A helical minibinder against a plant exonuclease domain

A methionine on one of the target's helices lay in the middle of this site, with both binder helices resting against it. The target was a 3'-5' exonuclease domain-containing protein from Ericales, and the binder had 80 residues, its helices joined by an acidic loop.

Target sequence: MIPLRFLSKMGTYKIQLEGVTVDVRIVNRAEVVAIGLAELKPLIGLTTVVGLMVKFKASIINNPQMLQLCVRTCCLLIQLGSLDSISQCLKDFLRDPKICFVGDGMSRGLSGLKTYCRIECKSGIELCELVAMILKMPRYLSGGPGLGTLSDAAGLGAVNFPKTVKFDCRAKVFNDEELMCAIHSVYCSHNIGSKMLAMLL

Starting binder: MERRRLERLLERKLRELEEFFQFLLKEFKSDNSDGHDNDDNDDDDDRFDPDWDSDDLEKLFRKMKSFFWIFLDSFLFRFA

Predicted complex (target, then binder):
Amino acid sequence: MIPLRFLSKMGTYKIQLEGVTVDVRIVNRAEVVAIGLAELKPLIGLTTVVGLMVKFKASIINNPQMLQLCVRTCCLLIQLGSLDSISQCLKDFLRDPKICFVGDGMSRGLSGLKTYCRIECKSGIELCELVAMILKMPRYLSGGPGLGTLSDAAGLGAVNFPKTVKFDCRAKVFNDEELMCAIHSVYCSHNIGSKMLAMLL
Amino acid sequence: MERRRLERLLERKLRELEEFFQFLLKEFKSDNSDGHDNDDNDDDDDRFDPDWDSDDLEKLFRKMKSFFWIFLDSFLFRFA
């Protein structure tokens, strides 16, 4: 049995995105999920939303394989397909009606979480819909523009997407290029969503 | 004092969003007058995607209002 102090160090990485260091934790054990969520929760209360993305594997249609959460410069990647069980703390976090979630592909992602993981998210919204309503750009309601277009519309500037690298949601070890590709979308979603909601104030 | 100021700002923003929403609803309802099939072509229009119906827009607007109030309450609770 691995002591908790060593579990708390497992799966941690530092990744450079657009000149910013992003702390990434990848977890495949229920007890470490709780640690990762405890790291995110203090960051939420600073005018930010939680970026949320769900990743699937093509051979397992609509069954979520990875849940990605991002707050500020902290990302938690949960390998759902590798967990023995879905912990109550994760269910409580996602169903908390006071936590605002934004992301790309939310409808499919949340539907998969509900169906296959029995996880409900109370306050999640599709990023393109949020941008469309805040900026009054109705063509964005149908989800056509990519994150680069949404980032530019939000005034956050052009986004340099990393080279596409195939990402294995069940891998045990990741290199920097894989992690950059994996977290780029959820990091951008968090930044765009936070910017849009700040415009309400 | 700061809470009341933020609530007034959000109420103003919600009124602006409601005006925008009513504009979108008017665009959908103007095509259904008299029950005639409009003779409009399904041209590619880069202004607005016509895949949405009015019920979808109402659900989105209701969800968005709820989401914005949750965001404001969470922000005020955590920092007030």
């Amino acid at each position: 049995m691995i002591p908790l102090r060593f579990l708390s160090k497992m799966g941690t990485y530092k990744i450079q995105l657009e000149g910013v260091t992003v702390d990434v934790r990848i977890v495949n054990r229920a007890e470490v999920v709780a640690i990762g969520l405890a790291e995110l929760k203090p960051l939420i209360g600073l005018t930010t939303v939680v970026g949320l993305m769900v990743k699937f594997k093509a051979s397992i249609i609509n069954n979520p394989q990875m849940l990605q959460l991002c707050v500020r410069t902290c990302c938690l990647l949960i390998q759902l397909g590798s967990l023995d069980s879905i912990s109550q703390c994760l269910k409580d976090f996602l169903r908390d009606p006071k936590i605002c979630f934004v992301g790309d592909g939310m409808s499919r992602g949340l539907s998969g979480l509900k169906t296959y993981c029995r996880i409900e998210c109370k306050s999640g919204i599709e990023l393109c819909e949020l941008v469309a309503m805040i900026l009054k750009m109705p063509r964005y309601l149908s989800g056509g523009p990519g994150l680069g277009t949404l980032s530019d519309a939000a005034g956050l500037g052009a986004v340099n997407f990393p080279k596409t690298v195939k990402f294995d949601c069940r891998a045990k070890v990741f290199n920097d290029e894989e992690l950059m590709c994996a977290i780029h979308s959820v990091y951008c979603s968090h930044n765009i969503g936070s910017k849009m909601l700040a415009m309400l104030l | 004092m700061e809470r009341r100021r933020l609530e007034r700002l959000l109420e103003r923003k919600l009124r602006e969003l409601e005006e925008f929403f009513q504009f979108l609803l008017k665009e959908f309802k103007s095509d259904n007058s008299d029950g005639h099939d409009n003779d409009d072509n399904d041209d590619d229009d880069d202004r607005f995607d016509p895949d949405w119906d009015s019920d979808d827009l109402e659900k989105l607007f209701r969800k968005m209002k709820s989401f914005f109030w949750i965001f404001l309450d969470s922000f005020l609770f955590r920092f007030a």

That methionine was the target's M133. Nearby were its hydrophobic I125, L130 and I134, with P138 and L141 on one flank and L197, L200 and L201 on the other. Every structure and binding outcome here was computed, not measured. Each variant was built on the best design so far, the incumbent, and compared with it.

The first variant carried F75K in the second helix, where the phenylalanine lay against the target's L201. The mutation was predicted to enhance engagement, and it was kept. The lysine still touched L201, while binder M64 gained target I134. This position probably bordered solvent, where a lysine can pack its stem and leave its charge in water.

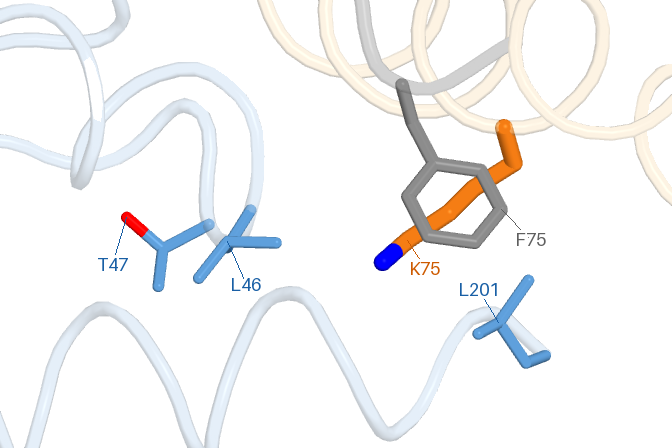
F75K near target L46, T47 and L201, with the old side chain gray, the new one orange and the target's residues blue. In every panel, a dashed line is a polar contact in that particular model; the description keeps to bonds found in a majority of the models.

Next came K13R/F67A/F68K/F71I. In the first helix, K13 touched target L200. In the second, F67 covered target C100 and S123 through I125, F68 met I134 and L200, and F71 met L197, A198, L200 and L201. The modelled complex was far looser than the incumbent's. The pose shifted, A67 and I71 had no stable contacts, and R13 and K68 made hydrogen bonds to target backbone. These apparently could not replace the aromatic packing.

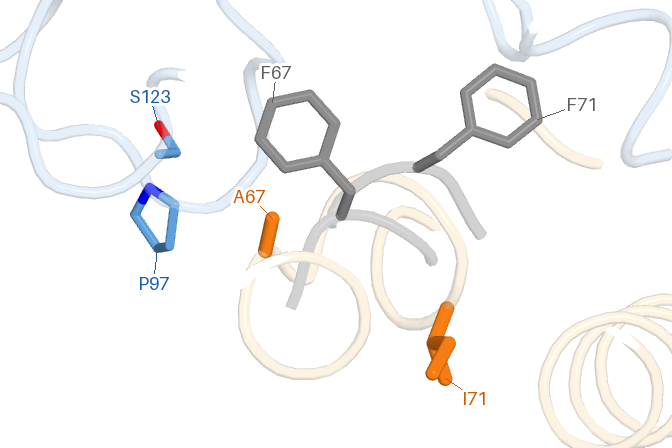
F67A and F71I near target P97 and S123, with the incumbent superposed on the variant's pose.

F20Y/F68R altered a first-helix ring lying on target M133, K136 and P138, along with the ring on I134 and L200. Put simply, the binder was expected to stick far less tightly. No reliable pose emerged. Burying an arginine among hydrophobic residues was a plausible cost, though the tyrosine may have contributed.

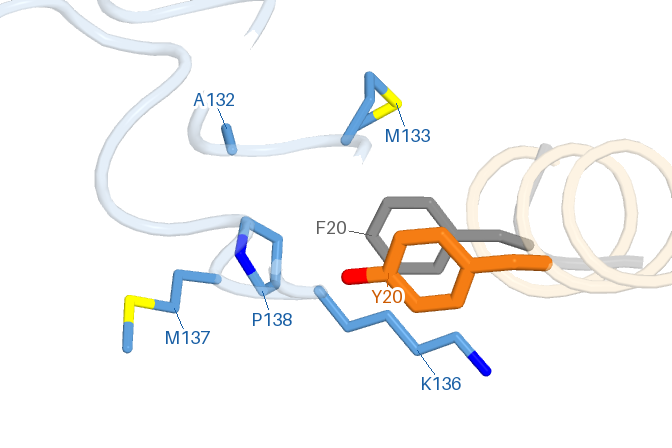
F20Y beside target M133, K136 and P138.

In L17G/F48Y/F68V/R78F, first-helix L17 had grazed target M133 and loop residue F48 had grazed P138. F68 sat on I134 and L200, and second-helix R78 hydrogen-bonded to the backbone of target G45. Predicted engagement was impaired. V68 reached only L200, F78 touched G45 without the hydrogen bond, and G17 and Y48 had no lasting contacts. Lost packing, the missing bond or glycine's poor helix propensity could each have mattered.

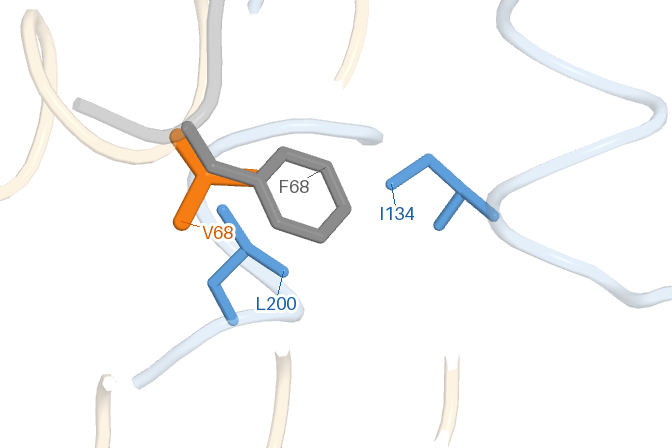
F68V beside target I134 and L200.

R47K changed a loop arginine with no consistent target contact. The computed complex was about as tight as the incumbent's, and the mutation was not kept. The lysine also stayed free, as one might expect when the charge is conserved.

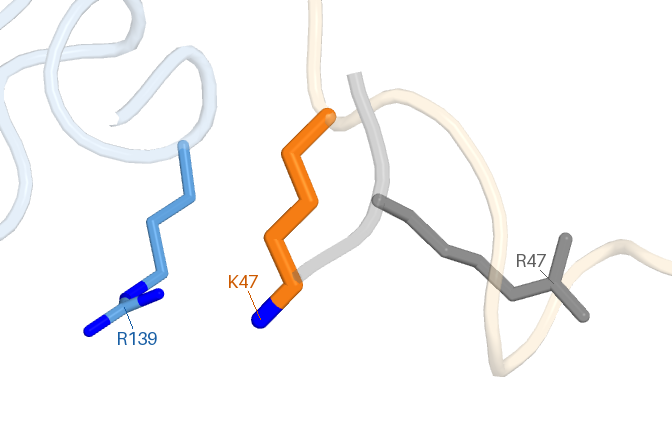
R47K near target R139.

D49H/M64F replaced a loop aspartate touching target S142 and a second-helix methionine nestled among I125, L130, M133 and I134. The pair was predicted to make the binder hold much less tightly. H49 still met S142, but F64 exchanged I134 for E129. Binder K63 gained a salt bridge to that glutamate, while binder W52 lost its hydrogen bond to the target's L141 backbone. A rigid ring may have fitted the hollow less well than methionine.

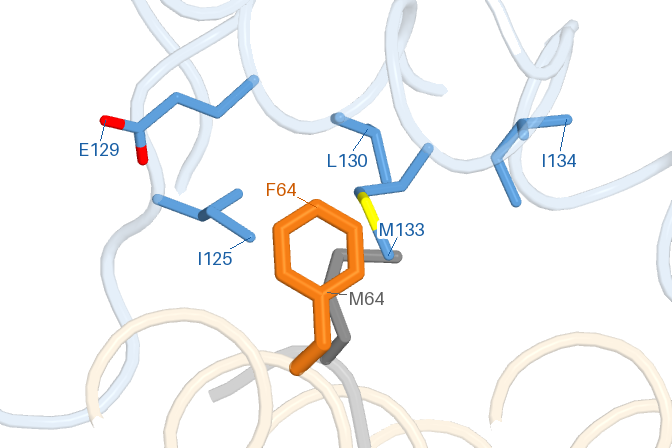
M64F among target I125, E129, L130, M133 and I134.

K13Y/D46S/D49P/M64L revisited those positions, together with K13 on target L200 and the non-contacting loop residue D46. Engagement was weaker in the model. Y13 added a hydrogen bond to the target's M199 backbone and P49 reached L141, but L64 missed I134 and the W52 bond went again. Methionine's reach may have mattered, although neither variant isolated it.

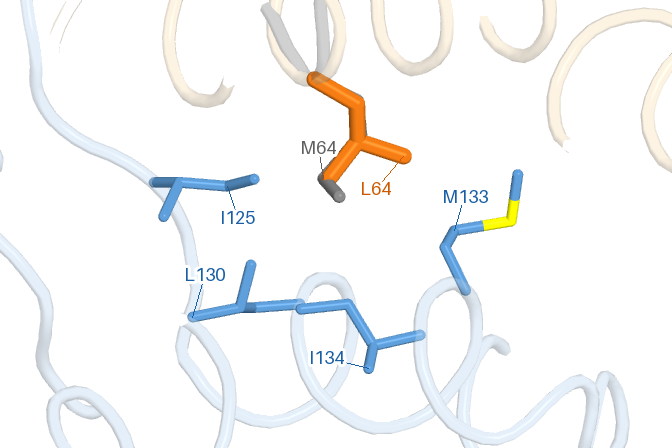
M64L among target I125, L130, M133 and I134.

With E16K/L24F/M64Q/F71I, the first helix changed at E16, which brushed target K136, and L24, which rested on P138. M64 was in its hydrophobic hollow, and F71 lay on the leucines around L197. The predicted complex was far looser, with no dependable pose. A polar amide at 64 and a smaller side chain at 71 were both reasonable suspects.

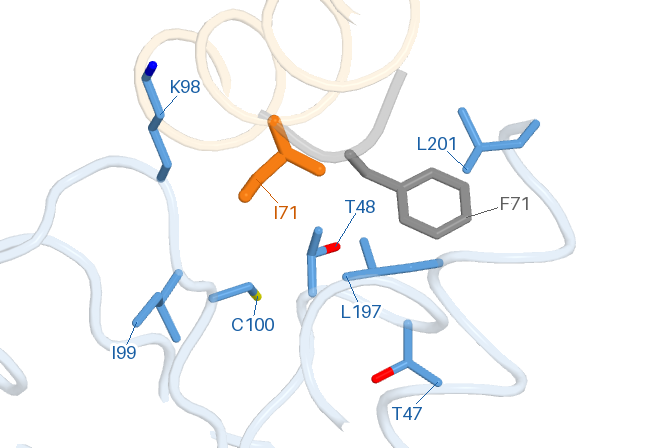
F71I near target C100, L197 and L201.

L10Y/F48V changed a first-helix leucine that by then had no regular contact and the loop phenylalanine skimming target P138. This binder was predicted to stick more tightly and became the incumbent. Neither new side chain made a persistent contact, so the contacts did not explain the gain.

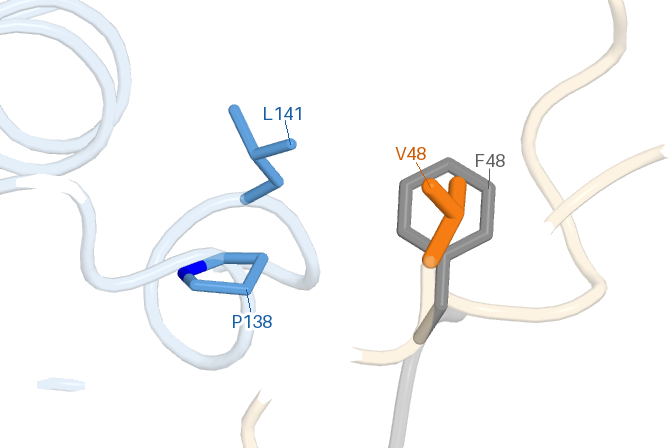
F48V near target P138 and L141.

In K13M/E16Q/D46E/F71E, K13 had touched target L200, E16 was free, D46 grazed P138, and F71 covered L197, A198, L200 and L201. Computed engagement was severely impaired, and the binder could not be placed reliably. A carboxylate facing leucines seemed the likeliest cause, since it would shed water without finding a partner.

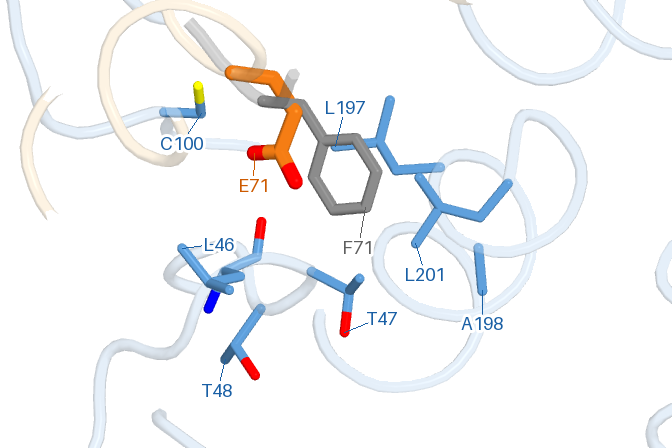
F71E near target L197, A198 and L201.

F20N/F67A replaced the ring on target M133, K136 and P138 and the ring spanning C100, S123 through I125, and L197. The complex was expected to be much looser than the incumbent's. No convincing pose was found, probably because both helices had given up broad nonpolar surfaces.

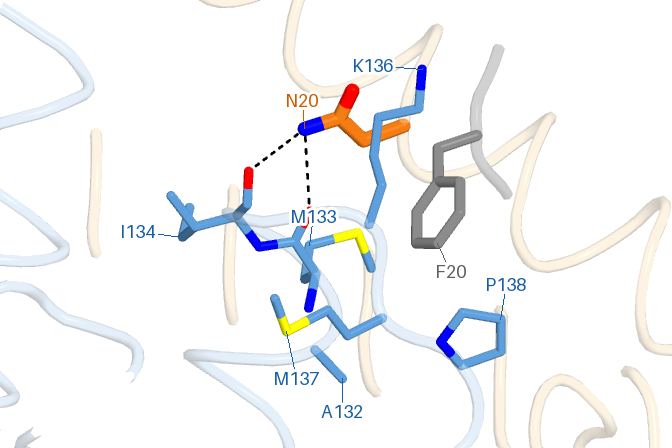
F20N beside target M133, K136 and P138.

F20L/D45S/L60M/F68R again changed F20, on target M133, K136 and P138, and F68, on I134 and L200. Loop residue D45 had skimmed target P138 and R139, and second-helix L60 lay on I125, E129 and M133. The binder was predicted to hold far less tightly, and its placement was uncertain. As with the earlier F68R, charge on a hydrophobic patch was suspect, but position 20 had changed both times.

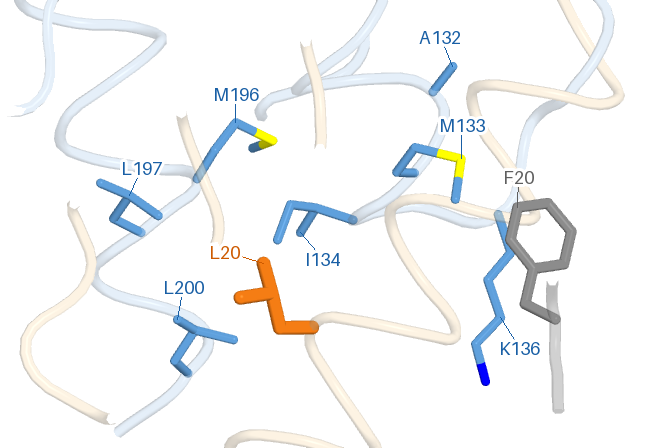
F20L near target M133, I134 and K136, with the variant superposed on the incumbent's pose.

K13W/F20E/L57I/I70V altered K13 on target L200 and F20 around M133, plus second-helix L57, just reaching L141, and I70, on K98 and C100. Modelled engagement fell sharply. W13, I57 and V70 retained their partners, and V70 added target P97. E20 formed a salt bridge with K136 but left M133 and P138, suggesting that an ion pair was a poor trade for the ring.

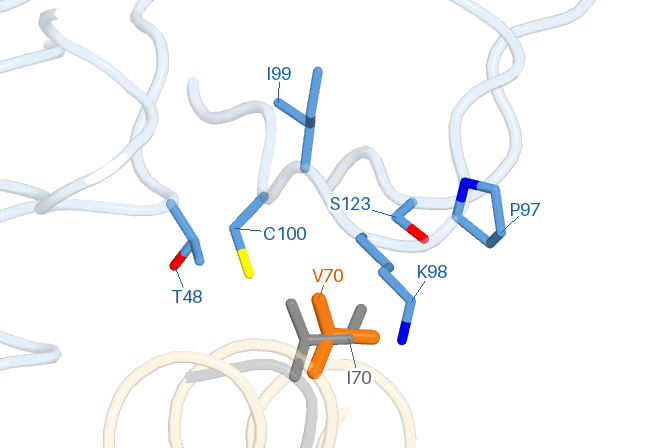
I70V beside target P97, K98 and C100.

In E27V/D44E/D49L/D73E, only D49 had a steady contact, with target S142. E27 lay in the first helix, D44 in the loop and D73 in the second helix. The predicted complex was tighter, and this became the incumbent. L49 settled on target P138, while the other new residues stayed free. Binder L24, F28 and P50 gained target L141. Better nonpolar packing on this flank may have been responsible. The W52 hydrogen bond disappeared here too, so it was apparently dispensable.

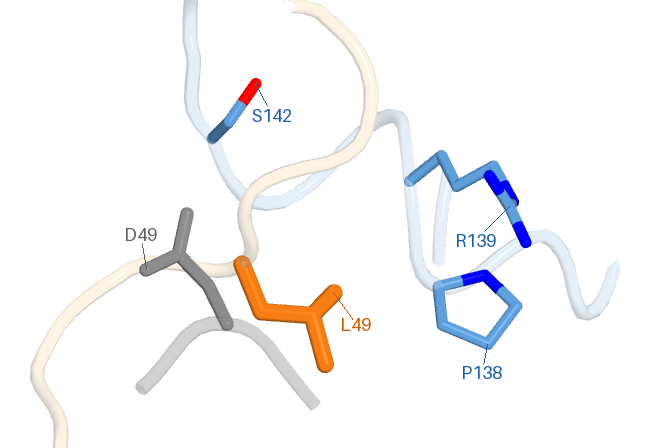
D49L near target P138, R139 and S142.

F20Y/L60Q changed the ring on target M133, K136 and P138 and the leucine on I125, E129 and M133. The binder was expected to stick much less tightly. Y20 lost P138, and Q60 hydrogen-bonded to E129 but left I125 and M133. Added polarity around the central methionine probably cost more than the bond returned.

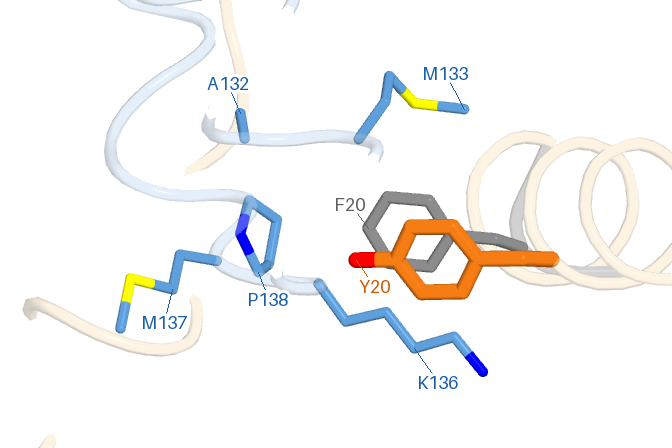
F20Y near target M133, K136 and P138.

The best design overall combined F75K, L10Y/F48V and E27V/D44E/D49L/D73E. It was predicted to bind far better than the start, with a confidently modelled interface.

Final binder: MERRRLERLYERKLRELEEFFQFLLKVFKSDNSDGHDNDDNDDEDDRVLPDWDSDDLEKLFRKMKSFFWIFLESKLFRFA

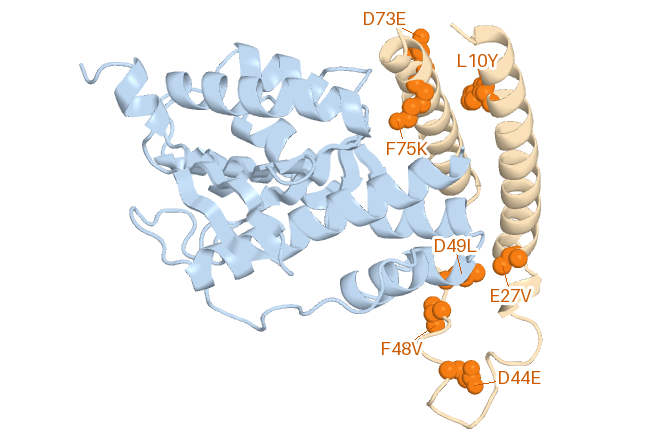
The final complex, with the target pale blue, the binder pale orange and side chains that differ from the start as orange spheres.

The predictions favored a hydrophobic core on the binder: F20 over target M133 and P138, L60 and a flexible M64 around I125 and M133, F67 by C100 and I125, F68 on I134 and L200, and F71 by L197 and L201. Every variant that altered these positions fared worse, though always with several mutations at once. Gains came at the margins, with lysine at binder position 75 and, less certainly, leucine at 49 beside target P138. The predictions argued against shrinking the core rings, putting charged or polar groups in the core, or trading its packing for a hydrogen bond or salt bridge.